Our target is a ribosomal subunit interface protein from Bacteroidales: MEIRLKALKFDASEKLAAFVEKKVARLAKFFDGVAQEAEVSLEDCKEGKKAKIQIGIPGDTLIIERVADTFENAVTACVDAMKEKMTRAKERKYDK

Our starting design is an 88-residue minibinder: SLSLKEARSYARSTVNFVTDAPEGDGEPVTNLDVELKLYFSFPKVPSAVEYKQILAALKEALKTAPESEKDATRKAIKGVEHFIKDDQ

Modelled complex:
């Protein structure tokens, strides 16, 4: 799975881009052979640094958005929340 | 259910995931990570029988694993056991 980074209205440093690629790499391992691309969007907002991760899979689009004091923290929060969202999707498939 | 070959293939894939995933982000593999890897590896939600077949294949693999793979194999076993427990 490839990672596409989109920085809205600013230029992401090489260090920030490398951090994003590293942090999203775990998600890429889950989706090997399932998803083509993850889009990571970064925006510097009034409420803080916003990150959004979007992954298209067959039959669904996984989207998580988080705000934090740094882009690094926002991306980390998105990755953690994406894993939680995936866990909840798994639990819904088990009929009780 | 899985054939023996299929169960061994999923077991190998899980061990490889546990070994390879930290190379990308530097973080250890958790039980949740193993659960998610297995969940997305199947085209449909696998049954408890299929998870138990994979667990048996992992335990078999541990007996013959080189020392360099034993920790990854143990982590994979722990993750599958955790996943089976949650299914109850």
């Amino acid at each position: 799975m490839e990672i596409r980074l989109k920085a809205l209205k600013f230029d992401a440093s090489e260090k920030l881009a490398a951090f994003v690629e590293k942090k999203v790499a775990r998600l890429a391992k889950f989706f090997d052979g399932v998803a083509q691309e993850a889009e990571v969007s970064l925006e510097d907002c009034k409420e803080g640094k916003k990150a959004k991760i979007q992954i298209g899979i067959p039959g669904d689009t996984l989207i998580i958005e988080r705000v934090a004091d740094t882009f690094e923290n926002a991306v980390t929060a998105c990755v953690d929340a994406m894993k939680e969202k995936m866990t909840r999707a798994k639990e819904r498939k088990y009929d009780k | 259910s899985l054939s023996l070959k299929e169960a061994r293939s999923y077991a190998r894939s899980t061990v490889n995931f546990v070994t390879d995933a930290p190379e990308g982000d530097g973080e250890p593999v958790t039980n949740l990570d193993v659960e998610l890897k297995l969940y997305f590896s199947f085209p449909k939600v696998p049954s408890a029988v299929e998870y138990k077949q994979i667990l048996a294949a992992l335990k078999e693999a541990l007996k013959t694993a080189p020392e360099s793979e034993k920790d990854a194999t143990r982590k994979a076993i722990k993750g599958v056991e955790h996943f089976i427990k949650d299914d109850q």

The site lies mainly along two helical stretches of the target. One presents Arg26, Lys29, Phe30 and Phe31, the other Lys83, Met86, Lys90 and Tyr94, so positive charges mingle with hydrophobic side chains. Every structure and every effect on binding here comes from computation, not experiment.

## Candidate 1

A21E+P22E is predicted to be neutral. In the binder's first helix, Ala21 rests against target Arg26, and Glu21 adds salt bridges to target Arg26 and Lys29, while Glu22 finds no steady partner. But binder Asp25 loses its own bridge to that arginine, so the changes may cancel. We keep the starting design.

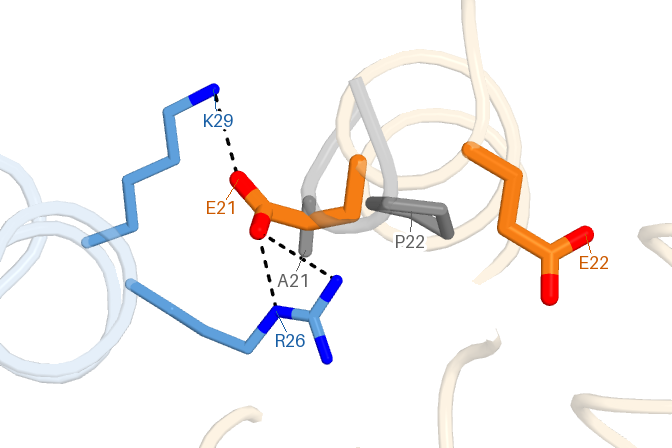
A21E+P22E beside target Arg26 and Lys29, with old side chains gray, new ones orange and target residues blue. Here and below, any dashes link polar atoms that lie close in one sampled model; the text follows the consensus of the predictions, so the two can differ.

## Candidate 2

K37F+D86F scores above the starting design. In the binder's second helix, position 37 trades a hydrogen bond to the backbone of target Lys29 for packing against target Phe30. Binder position 86 makes no lasting contact before or after. An aromatic ring plausibly suits this positively charged site better than lysine, though neither replacement is tested alone. Both enter the running best.

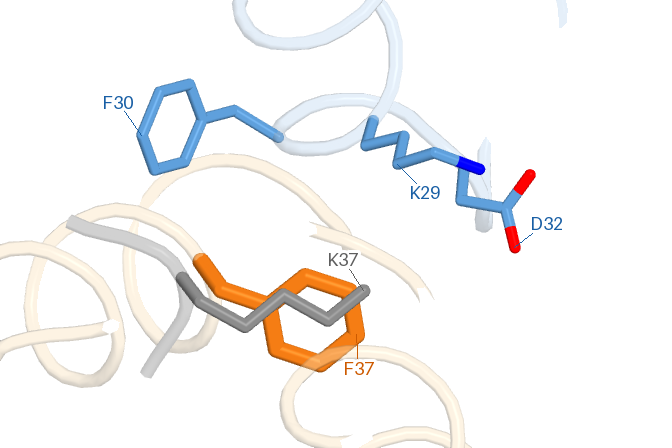
K37F with target Lys29, Phe30 and Asp32.

## Candidate 3

With D20G+F40N, the modelled interface deteriorates sharply, and the binder cannot be placed reliably. Binder Asp20 only grazes target Lys29, whereas binder Phe40 sits against target Phe31 and Met86. Polar asparagine probably suits that hydrophobic patch poorly, but glycine could also loosen the first helix.

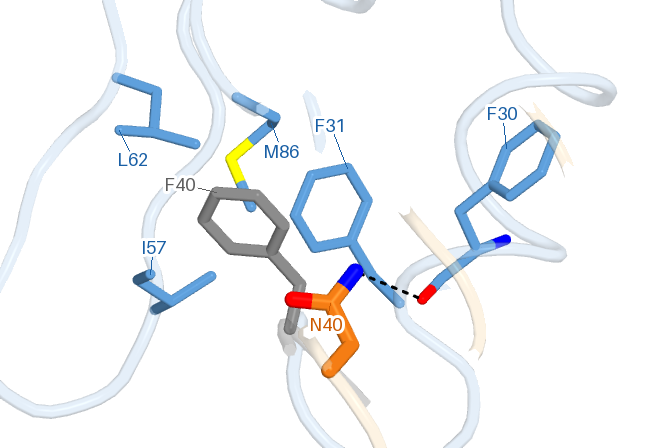
F40N with target Phe30, Phe31, Ile57, Leu62 and Met86.

## Candidate 4

G24D+D33V scores far below the running best, with no dependable binding geometry. Binder Gly24 hardly meets the target, but binder Asp33 forms salt bridges to target Arg26 and Lys83, linking both sides of the site. Valine cannot pair with either charge, a likely cause, although G24D may contribute.

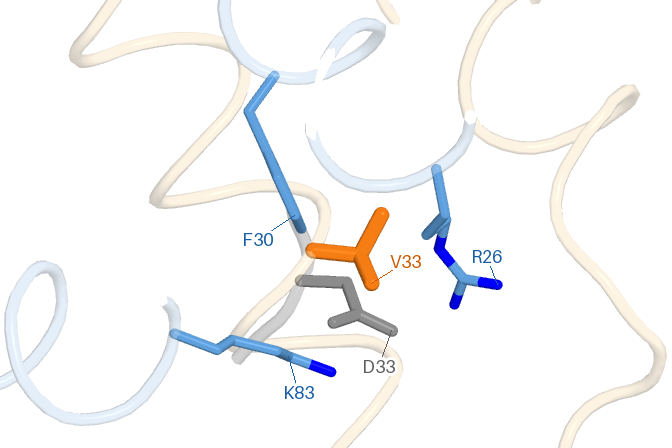
D33V laid onto the earlier design's pose, with target Arg26, Phe30 and Lys83.

## Candidate 5

L36I comes out about level in silico. Binder Leu36 lies against target Phe30, Lys83 and Met86, and isoleucine keeps the two hydrophobic partners, which may explain the tolerance. Nearby, binder Tyr39 gains contacts while binder Ser41 loses backbone hydrogen bonds. Leucine stays.

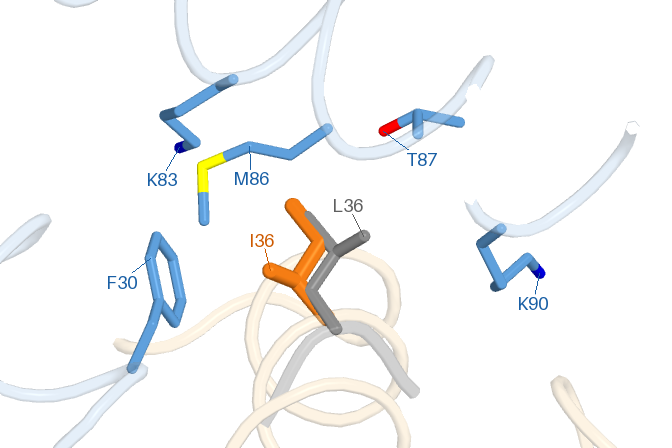
L36I among target Phe30, Lys83, Met86, Thr87 and Lys90.

## Candidate 6

L32W is predicted to be deleterious. Binder Leu32 just brushes target Thr87, while tryptophan reaches target Lys83, Glu84 and Thr87 and hydrogen bonds to the threonine. Binder Ser41 does lose a hydrogen bond to target Gly33, but the contacts offer no clear account of the decline.

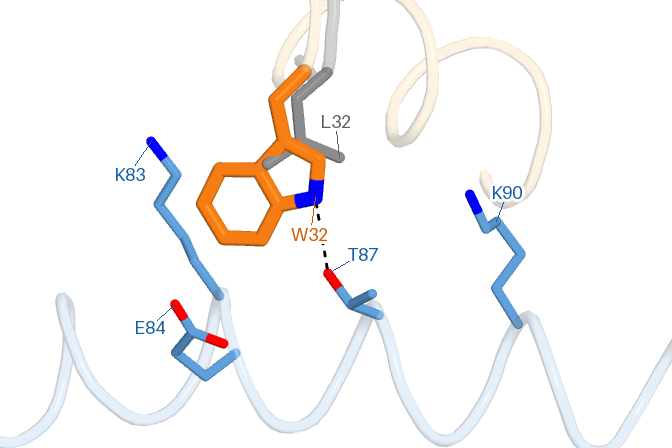
L32W with target Lys83, Glu84, Thr87 and Lys90.

## Candidate 7

D33E+F40R greatly underperforms in silico, leaving the binder's placement uncertain. Glutamate keeps the charge of binder Asp33, but its extra length may misalign the salt bridges. Arginine brings a charge to the hydrophobic patch that binder Phe40 covered. Either could be responsible.

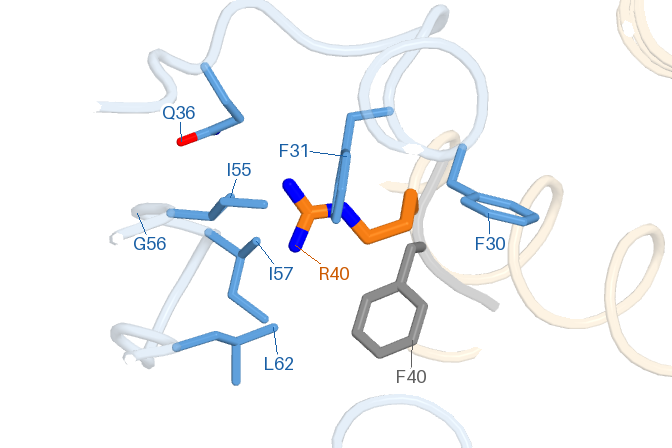
F40R laid onto the earlier design's pose, with target Phe30, Phe31, Gln36, Ile55, Gly56, Ile57 and Leu62.

## Candidate 8

F83I scores below the running best. From the binder's fourth helix, Phe83 leans on target Lys90 and Tyr94, whereas isoleucine holds no steady contact. The shorter, branched side chain apparently lacks the ring's reach.

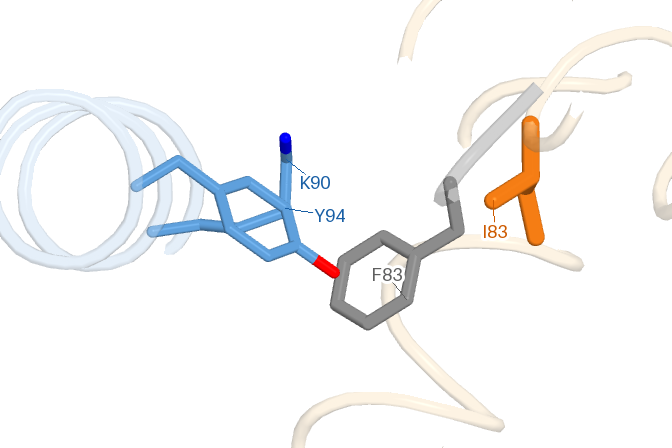
F83I with target Lys90 and Tyr94.

## Candidate 9

D33N is predicted to be strongly deleterious, and no trustworthy pose emerges. Asparagine is nearly the same size as aspartate but uncharged. This single replacement therefore suggests that the binder depends on a negative charge between target Arg26 and Lys83.

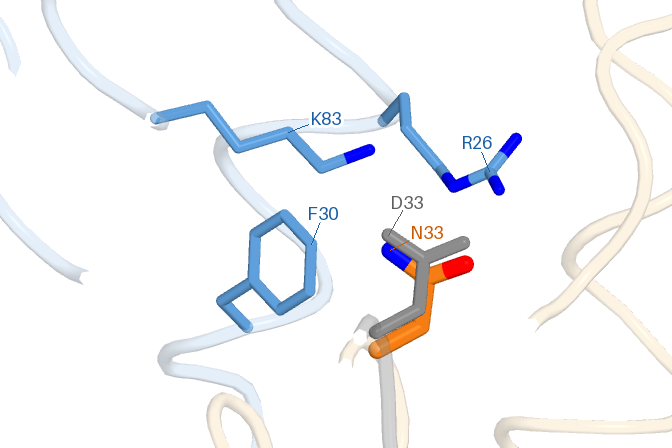
D33N laid onto the earlier design's pose, with target Arg26, Phe30 and Lys83.

## Candidate 10

With P22E, the modelled interface improves greatly, and the replacement joins the running best. The contacts do not explain it, since proline and glutamate both only skim target Arg26. Removing proline may ease the binder's first helix, or the negative charge may complement the site from a distance. The neutral result with A21E+P22E could reflect an offset from A21E, though the background design also differs.

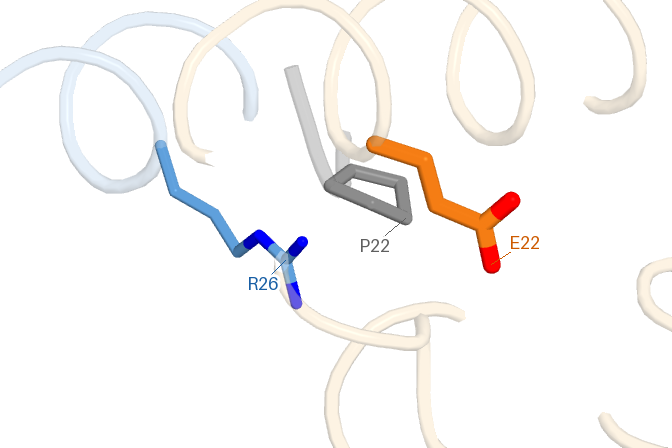
P22E beside target Arg26.

## Candidate 11

F37V+S41Y scores far below the running best, and the binder shifts on the target. Binder Val37 scarcely reaches target Phe30, which phenylalanine lay against. Binder Ser41 hydrogen bonds to the backbone of target Phe30 and Gly33, while tyrosine instead rests on target Asp32. Both losses could matter.

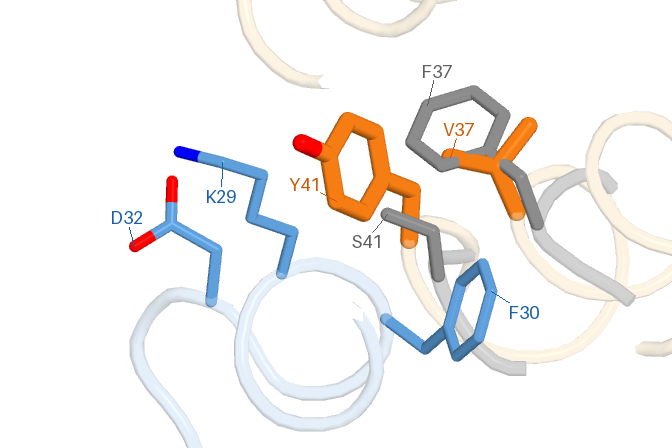
F37V+S41Y with target Lys29, Phe30 and Asp32, the old binder laid onto the new pose.

## Candidate 12

V29I+D33N underperforms by a wide margin in silico and yields no reliable complex. Binder Val29, in a loop, has only glancing contact with target Arg26. Losing the charge of binder Asp33 was already costly alone, so this pair tells us little about isoleucine.

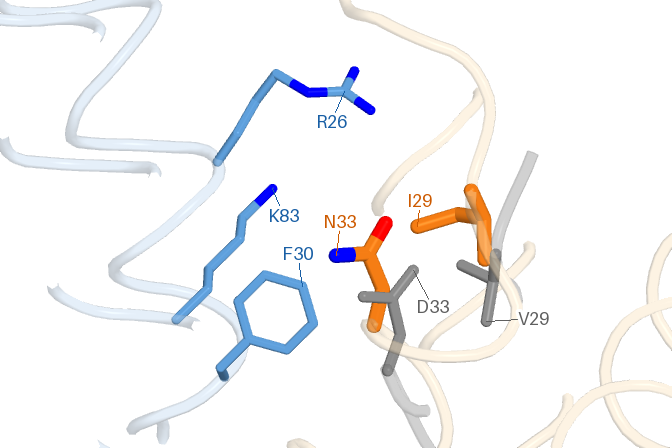
V29I+D33N with target Arg26, Phe30 and Lys83.

## Candidate 13

S41N+D87I is predicted to be strongly beneficial. Binder Asn41, like the serine before it, hydrogen bonds to the backbone of target Phe30 and Gly33. Binder position 87 exchanges a salt bridge with target Lys90 for packing against target Tyr94, and its neighbor Phe86 now contacts target Lys90 and Glu91. The amide may fit that backbone better, or the fourth helix may pack more closely, but we cannot divide the credit. Both replacements carry forward.

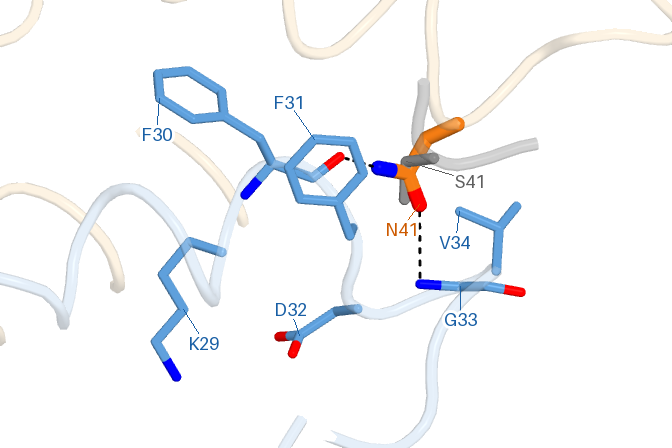
S41N with target Lys29, Phe30, Phe31, Asp32, Gly33 and Val34.

## Candidate 14

Under V29Y, the modelled interface deteriorates severely, and the binding geometry becomes uncertain. The marginal contact of binder Val29 with target Arg26 does not explain this. Perhaps the large ring disturbs the binder loop, where Glu27 and Pro28 make backbone hydrogen bonds to that arginine.

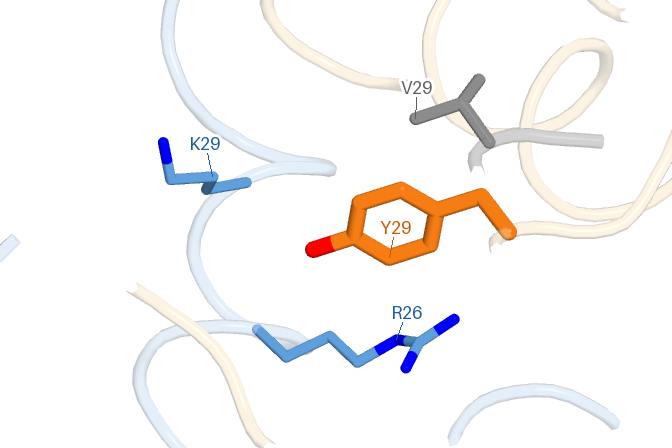
V29Y with target Arg26 and Lys29.

## Candidate 15

E27D+D33Q scores far below the running best. Binder position 27 swaps a backbone hydrogen bond to target Arg26 for a salt bridge. Binder Gln33 still touches target Phe30 but loses the bridges to target Arg26 and Lys83. That loss is the likelier cause, given the other results at position 33, although this pair does not isolate it.

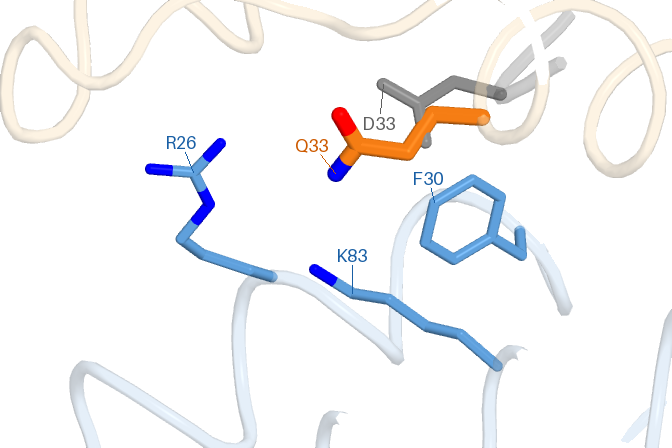
D33Q with target Arg26, Phe30 and Lys83.

## Candidate 16

V29I is predicted to be highly deleterious, with no convincing placement of the binder. Isoleucine adds just one carbon to a residue that hardly meets target Arg26, so direct contacts give no explanation. Together with V29Y, this suggests that the binder loop has little room for anything larger than valine.

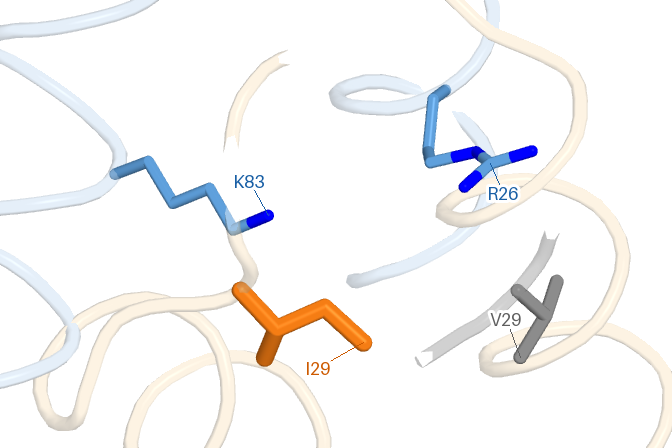
V29I laid onto the earlier design's pose, with target Arg26 and Lys83.

## What the predictions favor

The best design overall is candidate 13, which carries P22E+K37F+S41N+D86F+D87I. It scores far above the start, with a confidently predicted interface, and has this sequence: SLSLKEARSYARSTVNFVTDAEEGDGEPVTNLDVELFLYFNFPKVPSAVEYKQILAALKEALKTAPESEKDATRKAIKGVEHFIKFIQ

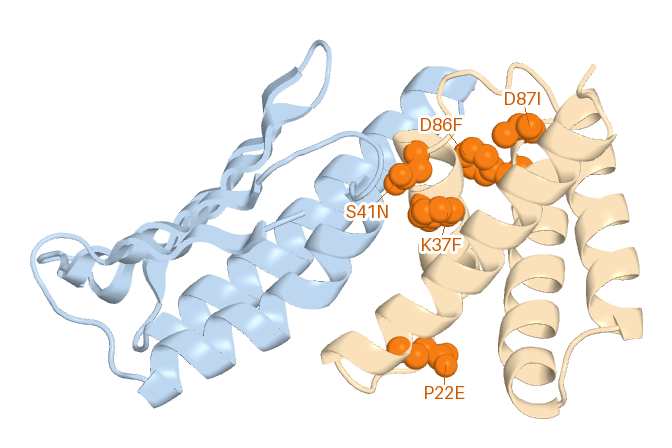
The whole final complex, with the target pale blue, the binder pale orange and side chains that differ from the start as orange spheres.

The predictions favor a binder whose second helix places Asp33 between target Arg26 and Lys83 and sets hydrophobic Leu36, Phe37 and Phe40 against the patch formed by target Phe30, Phe31 and Met86. Isoleucine is tolerated at binder position 36. They also favor binder Glu22 over proline, and an aromatic ring at binder position 83 against target Lys90 and Tyr94. Binder Asn41, bonding to the target backbone, and hydrophobic Ile87 are favored as a pair.

On the binder, they argue against removing the charge at 33, enlarging Val29 or putting tryptophan at 32. Paired replacements also caution, less directly, against a longer acid at 33, polar or charged residues at 40, and valine at 37 combined with tyrosine at 41.